Tuning a minibinder against a DUF192 protein

The starting design is a 66-residue minibinder that sets two helices, a strand and nearby loops against its target, a DUF192 domain-containing protein from Betaproteobacteria. All structures and binding effects here are model predictions, not experimental findings.

Target: MTSKANTIIHDSTGQALVTKLRHADSYFTRLRGLIGSPPLALQEGILISPCKQVHTHFMKYSIDVVFLDKHLTVINKIEAMPPWRVSSYVAVARYVLELPAYTAQDLEPADQLRLETR

Starting binder: DIVEFLDSIEDEAENLSADDIAELVKEFFTERYGADSVKPKSNPYRPPSGGEPVLFFDDDNLYIYQ

Co-folded model of the target and the binder:
């Protein structure tokens, strides 16, 4: 498989959390994140990998931040993280998923996510 | 500003190492905000893998974790 996944599924509900997924998996894309991008629309998200800590400097909007382990299991989340903040360092995290504010309300620690290509 | 800087190096960054990119960012902050804006940190959270510099920035400071 040479294409990257574009969809994230919440296993317990079967619902697509993201259908337009961006990947920040190079040094530059991780560095840039969402800086200078328009606000995420519904069904958009960015998966940052590897990642254990994020900041929202230079952001213009709040976002939901979901910390995921190497199995894409939810470790914890920050709902509506405001601009100009730095998250805690989450040692077990391997991914961070950033979503529009208040789209991660149904996610709880230990929930399983799954990547798909559609 | 930072957005214009990131835009200006985006195409080039595809062919640069992490160290090269970190140096460009350091130069940007140094030129824009002065050498005091570039702050090396001891980092108890530095990822052990790869040894890539980890950069954080705010409005006028660049923090470099070793």
């Amino acid at each position: 498989m040479t294409s990257k996944a574009n969809t994230i599924i919440h296993d317990s509900t079967g619902q697509a959390l993201v259908t337009k997924l961006r990947h920040a998996d190079s040094y530059f894309t991780r560095l840039r994140g969402l800086i200078g991008s328009p606000p995420l629309a519904l069904q958009e998200g960015i998966l940052i990998s590897p990642c254990k800590q994020v900041h929202t400097h230079f952001m213009k909007y709040s976002i939901d931040v979901v910390f995921l382990d190497k199995h894409l299991t939810v470790i914890n989340k920050i709902e509506a993280m405001p601009p100009w903040r730095v998250s805690s360092y989450v040692a077990v995290a391997r991914y961070v998923l950033e979503l529009p504010a208040y789209t991660a309300q149904d996610l709880e620690p230990a929930d399983q996510l799954r990547l798909e290509t559609r | 500003d930072i957005v214009e800087f990131l835009d200006s190096i985006e195409d080039e960054a595809e062919n640069l190492s992490a160290d090269d990119i970190a140096e460009l960012v350091k130069e940007f902050f140094t030129e824009r905000y002065g050498a005091d804006s570039v702050k090396p940190k001891s980092n108890p959270y530095r990822p052990p893998s790869g040894g890539e510099p980890v950069l954080f920035f705010d409005d006028d400071n660049l923090y470099i974790y070793q």

The binder's first helix lies along target F28, R32, I35 and G36, and its second meets target Y27. Its second strand runs past target L31, H55, H57 and F58, while loops reach target R30 and Y89. Each mutant is made from the best design so far, the incumbent. Mutated residues always belong to the binder.

Mutant 1 combines V25→I, L55→V and F57→H. V25 grazes target L31, L55 rests on it, and F57 nestles among target L31, I35, H55 and F58. Predicted binding deteriorates versus the incumbent, and no reliable pose emerges. A polar histidine may suit this oily patch poorly, though the other mutations could contribute.

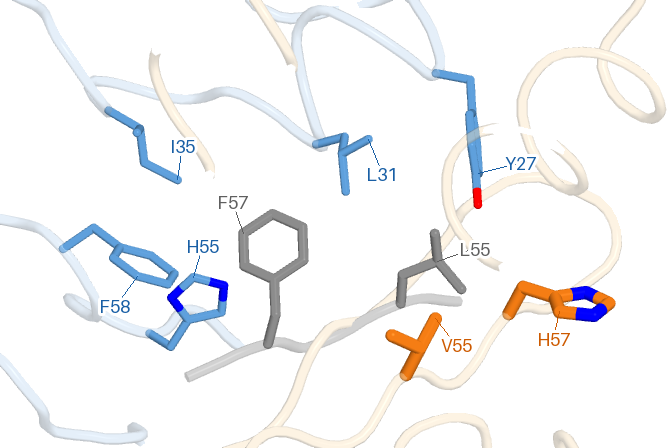
F57→H and L55→V overlaid on the incumbent's pose near target L31, I35, H55 and F58, with old side chains gray, new ones orange and target residues blue. Throughout, dashed lines are the polar contacts of just the one model drawn; the discussion ignores those that don't recur across predictions.

Mutant 2 carries E10→K, E52→M and L55→P. E10 touches target F28 and forms a salt bridge with target R32, E52 does likewise with target Y27 and R30, and L55 meets target L31. The mutations are predicted to destabilize the complex greatly, leaving its arrangement uncertain. Both salt bridges lose their acid, and proline probably disrupts the strand.

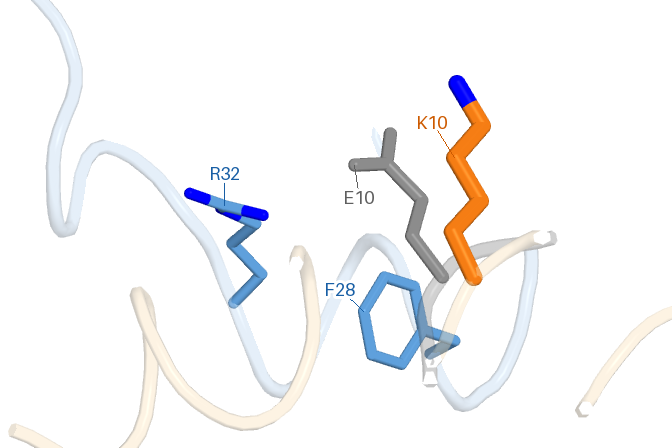
E10→K overlaid on the incumbent's pose beside target F28 and R32.

Mutant 3 makes E10→R, F57→M and D59→F. E10 pairs with target R32, F57 fills the patch around target L31, and D59 skims target F58 and W84. This is a far weaker predicted binder than the incumbent, with no dependable pose. A positive charge again faces target R32, so repulsion is a plausible cause.

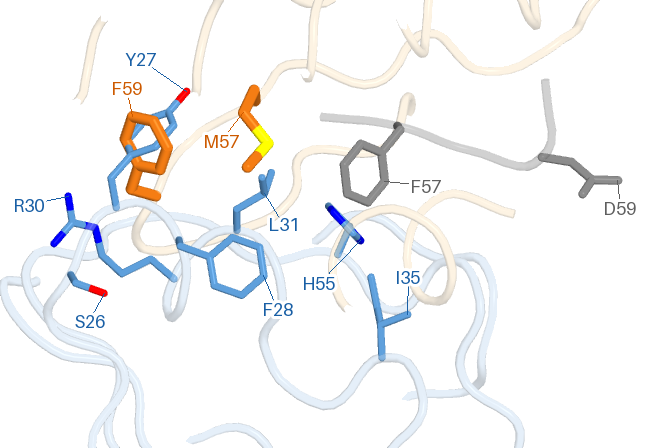
F57→M and D59→F overlaid on the incumbent's pose, with target L31, I35 and H55 among the residues drawn.

Mutant 4 has D19→E, L55→I and F56→G. D19 has no lasting target contact, L55 touches target L31, and F56 lies against target Q53, H55 and V86. Predicted binding strength seems level with the incumbent's. I55 reaches target Y27 as well as L31, while G56 loses the ring's contacts and binder F57 leaves target I35. Either the ring matters little or the added packing compensates.

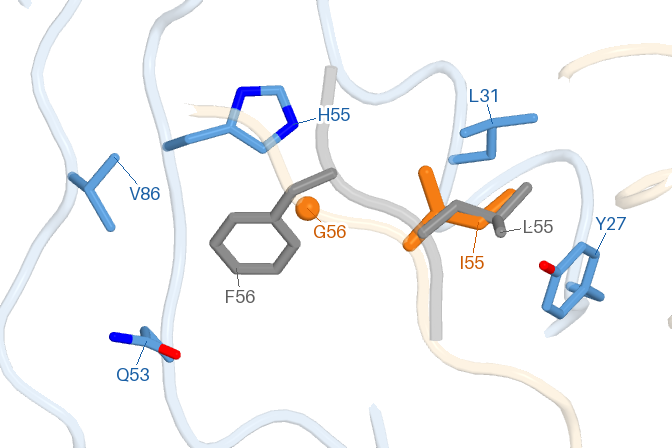
L55→I and F56→G with target Y27, L31, Q53, H55 and V86.

Mutant 5 joins V3→E, Y45→F and F56→S. V3 sits on target G36, Y45 leans on target Y89 and hydrogen-bonds to it through the backbone, and F56 covers target Q53, H55 and V86. Modelled binding deteriorates, and the binder cannot be placed with confidence. Since mutant 4 tolerates losing F56, suspicion falls on the charge introduced at position 3.

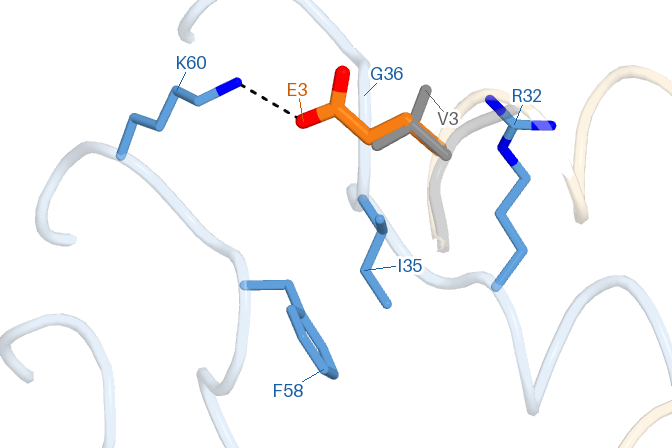
V3→E near target R32, I35, G36 and F58.

Mutant 6 tries Y45→F, F56→G and F57→I, altering the partner of target Y89 and both strand rings, which flank target H55. The complex's predicted stability is about unchanged. F45 stays on target Y89 without the hydrogen bond, G56 makes no lasting contact, and I57 touches target F58 and forms a backbone hydrogen bond to target H57. Position 57 apparently need not be aromatic.

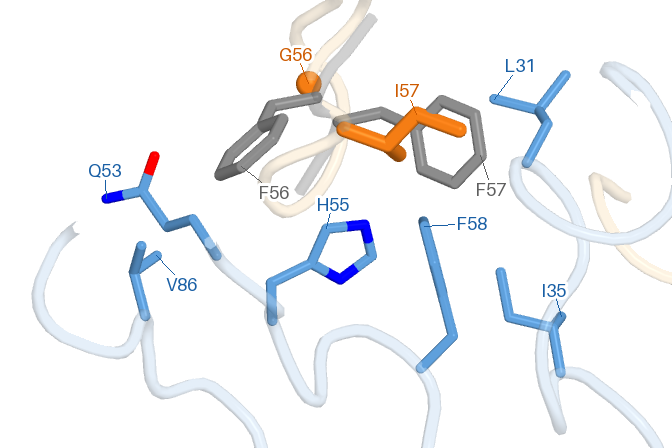
F57→I and F56→G with target L31, I35, H55, F58 and V86.

Mutant 7 brings Y45→R, L55→V and F57→M. Y45 contacts target Y89, and the other two share target L31. In predicted binding it is much the same as the incumbent. R45 lets go of the target, V55 keeps target L31, and M57 meets target F58 and bonds to target H57 through the backbone. That bond may offset lost packing.

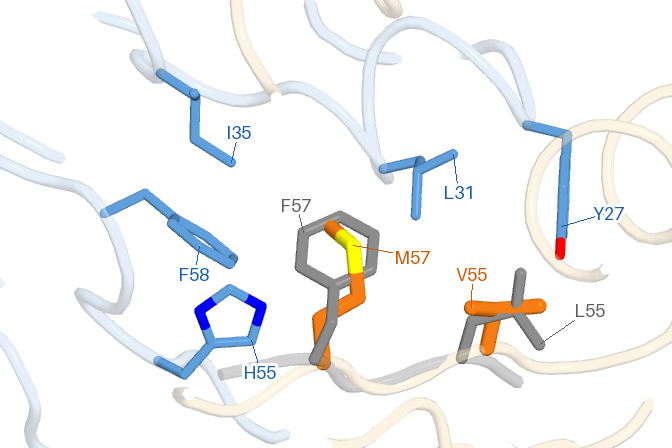
F57→M and L55→V with target Y27, L31, I35, H55 and F58.

Mutant 8 pairs L6→R with E52→M. L6 lies among target F28, R32 and I35, and E52 bridges to target R30. Computed binding strength seems far lower than the incumbent's, and no trustworthy pose results. Arginine would bring a charge into a greasy contact beside another arginine, though the missing bridge may also count.

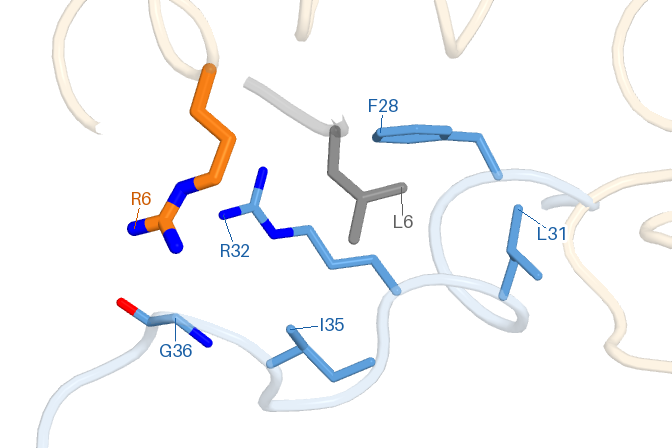
L6→R overlaid on the incumbent's pose among target F28, L31, R32 and I35.

Mutant 9 contains F28→L and Y45→F. The binder's own F28 has no regular contact with the target, while Y45 rests on target Y89. Predicted binding deteriorates, with the pose unresolved. Mutant 6 tolerates F45, so perhaps binder F28 supports the fold; the contacts offer no explanation.

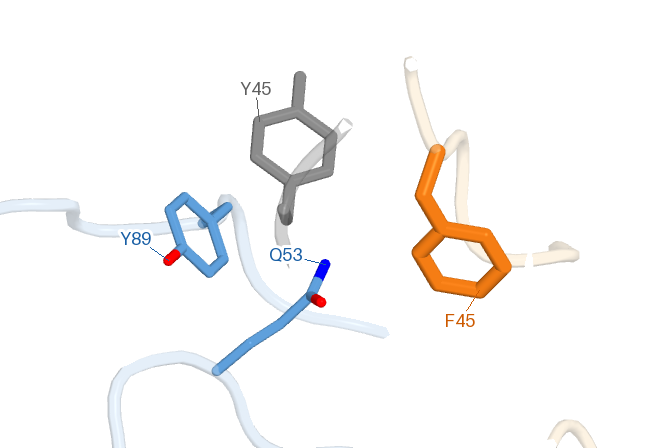
Y45→F overlaid on the incumbent's pose near target Q53 and Y89.

Mutant 10 combines Y45→F and F57→M, at the residue facing target Y89 and the ring among target L31, I35, H55 and F58. The pair is predicted to stabilize the complex, and this mutant becomes the incumbent. F45 keeps target Y89, and M57 touches target L31 and F58. Binder I21 gains target F28, while binder F56 trades target Q53 for H57. Flexible methionine may let the surfaces settle together, but neither mutation is tested alone.

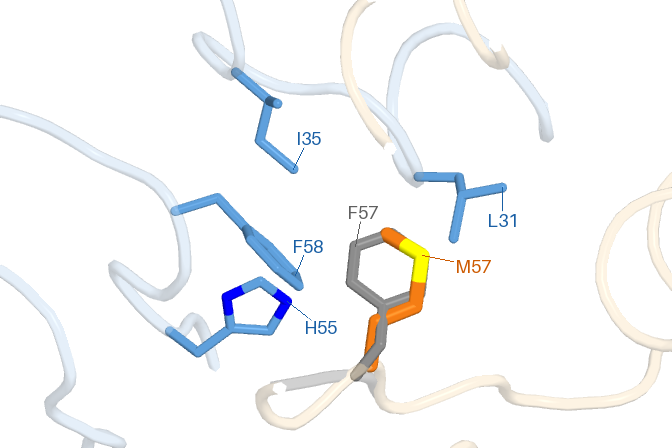
F57→M with target L31, I35, H55 and F58.

Mutant 11 carries R46→E and D59→N. R46 brushes target Y89, and D59 brushes target F58 and W84. It is a weaker predicted binder than the incumbent. E46 settles against target Y89, N59 only grazes target W84, and binder F45 gains target Q53, while binder D58 loses a hydrogen bond to target H57. These small shifts do not clearly explain the decline.

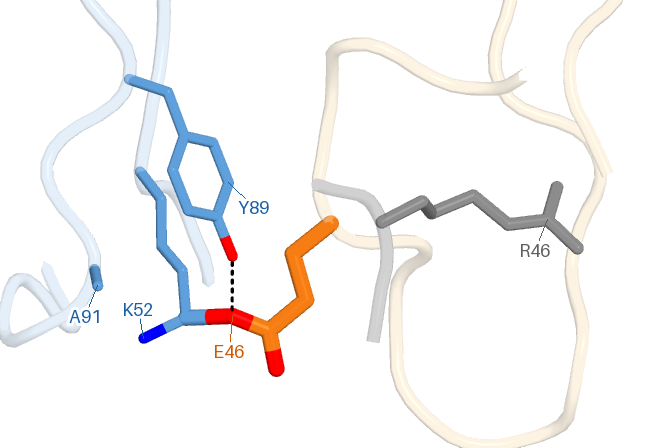
R46→E near target K52, Y89 and A91.

Mutant 12 makes A35→P, K41→L and R46→E. The first two loop residues have no lasting target contact, and R46 skims target Y89. Predicted binding strength seems higher than the incumbent's, so all three mutations are kept. E46 touches target K52 and hydrogen-bonds to target Y89, although binder D58 again loses its bond. An acid should suit a nearby lysine, but mutant 11 shares it, so P35 and L41, still off the target, may help by shaping the loop.

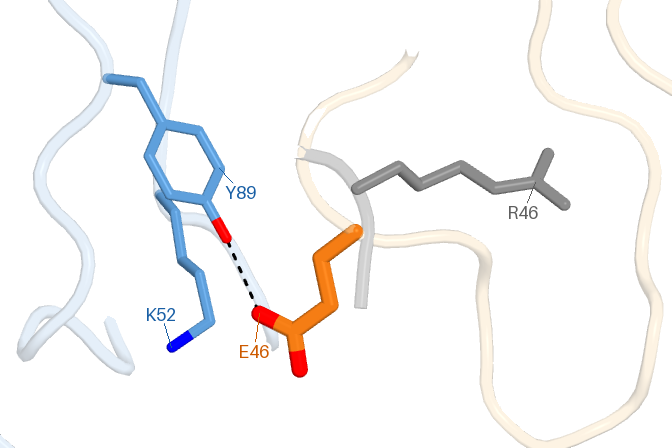
R46→E with target K52 and Y89.

Mutant 13 has L6→W, I21→R and E46→D. L6 touches target F28, R32 and I35, I21 touches target Y27 and F28, and E46 reaches target K52 and Y89. Modelled binding deteriorates sharply, and placement becomes unreliable. Tryptophan may be too bulky, arginine too polar for the two rings, or aspartate too short.

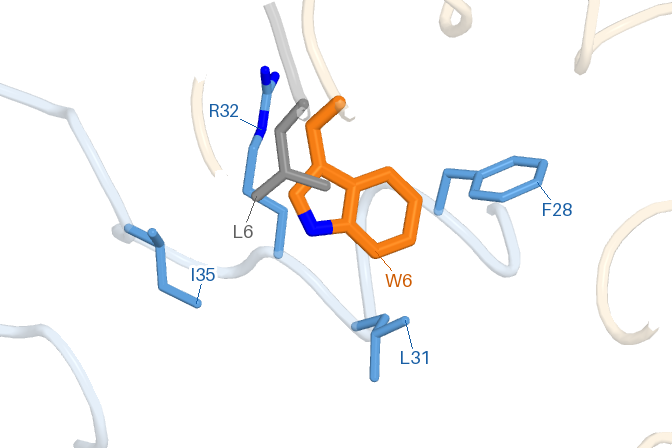
L6→W among target F28, L31, R32 and I35.

Mutant 14 pairs L6→V with M57→E. L6 sits against target F28, R32 and I35, while M57 contacts target L31 and F58, with a backbone bond to target H57. The prediction is a severely destabilized complex without a convincing pose. Valine probably falls short of leucine's reach, and glutamate would bury a charge.

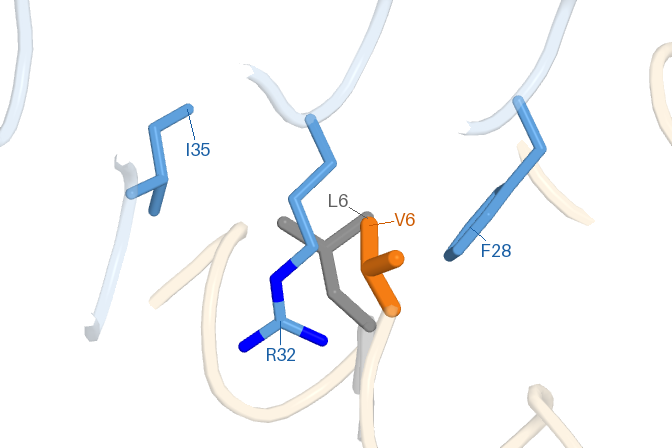
L6→V overlaid on the incumbent's pose near target F28, R32 and I35.

Mutant 15 tries P53→F and M57→Y. P53 makes a backbone hydrogen bond to target Y27, and M57 lies on target L31 and F58. This is a much weaker predicted binder. The pose shifts: F53 lands on target F58 and W84, Y57 loses contact, and binder F29 and I64 join the interface. Binder E52 leaves target Y27 and R30, and binder L55 leaves target L31. The new packing apparently cannot replace those anchors.

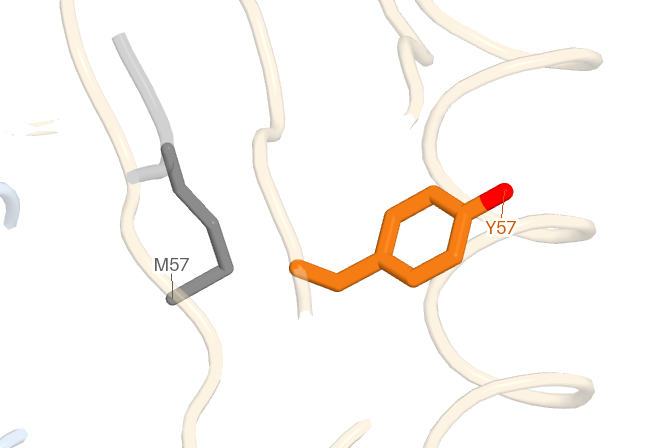
M57→Y with the old binder overlaid on the new pose, and no target residue near enough to draw.

Mutant 16 joins I21→A and M57→I. I21 spans target Y27 and F28, and M57 spans target L31 and F58. Expected binding strength falls far below the incumbent's, with no secure pose. Mutant 6 tolerates I57 in another background, which makes the packing lost at position 21 the likelier cause.

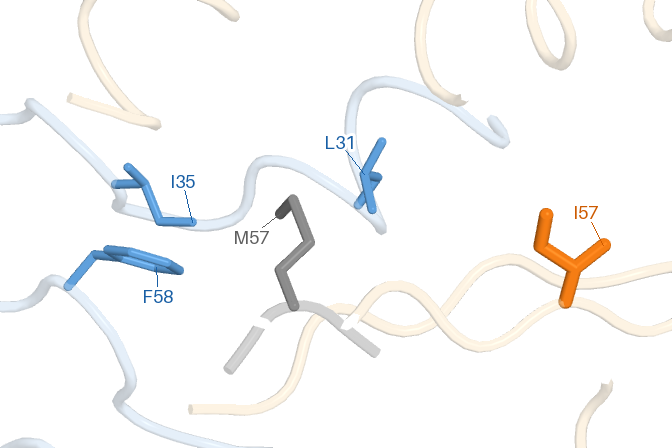
M57→I overlaid on the incumbent's pose near target L31, I35 and F58.

Mutant 17 brings I9→P, A13→L and P53→K. I9 and A13 both face target F28, and P53 bonds to target Y27. Predicted binding deteriorates steeply, leaving the docking in doubt. Proline likely breaks the first helix, and leucine may crowd the target's ring.

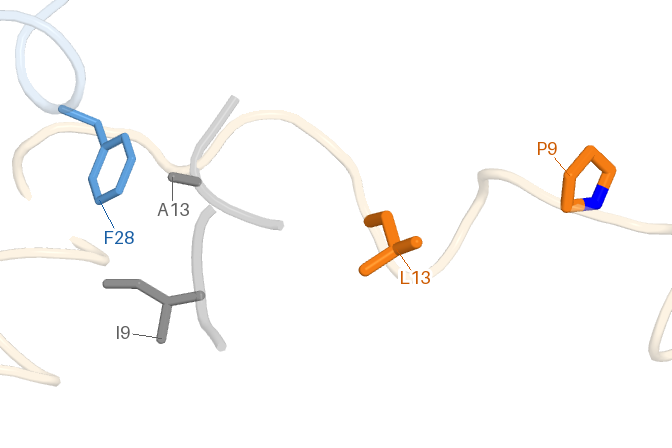
A13→L and I9→P overlaid on the incumbent's pose beside target F28.

Mutant 18 contains D19→Y and D59→N. D19 makes no lasting target contact, and D59 now rests on target W84. The mutations are predicted to stabilize the complex, and both are carried forward. Y19 stays off the target and N59 keeps target W84, so contacts do not explain the gain. N59 also appears in the weaker mutant 11, suggesting that its context matters.

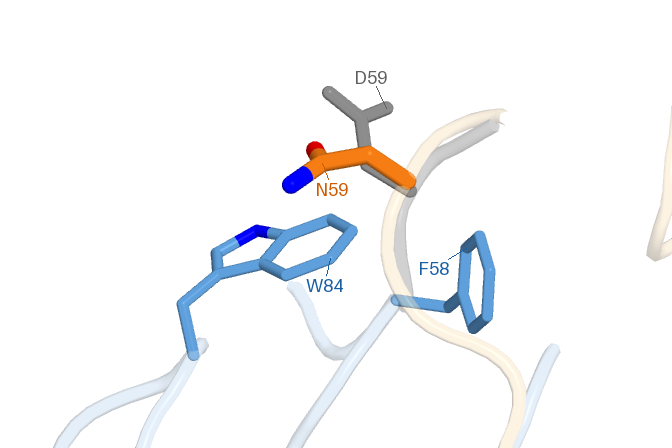
D59→N with target F58 and W84.

Mutant 19 combines A18→L and I21→R. Both old residues touch target Y27, and I21 also touches target F28. It is a far weaker predicted binder than the incumbent, and no credible pose is found. Arginine again replaces an oily contact, while leucine may not fit where alanine does.

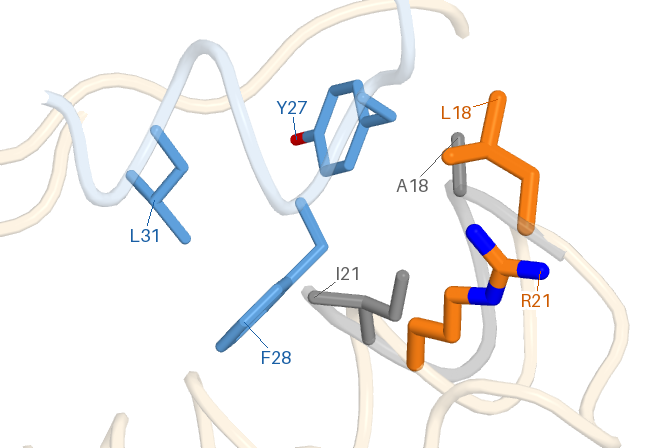
I21→R and A18→L overlaid on the incumbent's pose near target Y27, F28 and L31.

The best design overall is mutant 18, which carries D19→Y, A35→P, K41→L, Y45→F, R46→E, F57→M and D59→N. Its interface is confidently modelled, and its predicted binding is far better than the starting design's.

Final binder: DIVEFLDSIEDEAENLSAYDIAELVKEFFTERYGPDSVKPLSNPFEPPSGGEPVLFMDNDNLYIYQ

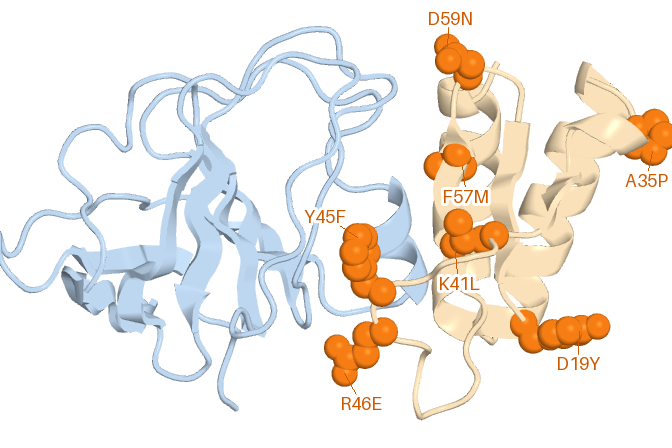
The final complex, with the target pale blue, the binder pale orange and side chains that differ from the start as orange spheres.

Although every mutant mixes several changes, the predictions favor a well-fitted hydrophobic face against target Y27, F28, L31 and I35. On the binder, that means leucine at 6, isoleucine at 9 and 21, alanine at 13 and 18, and an aliphatic residue at 55. Position 57 needs a nonpolar side chain against target F58, with methionine in the best design, whereas 56 is more forgiving. The predictions also favor acids at binder 10 and 52, opposite target R32 and R30, and, in the right loop context, F45 and E46 beside target Y89. They argue against charges in the oily patches, positive residues facing target R32, resizing binder L6 or I21, and proline within the contacting helix or strand.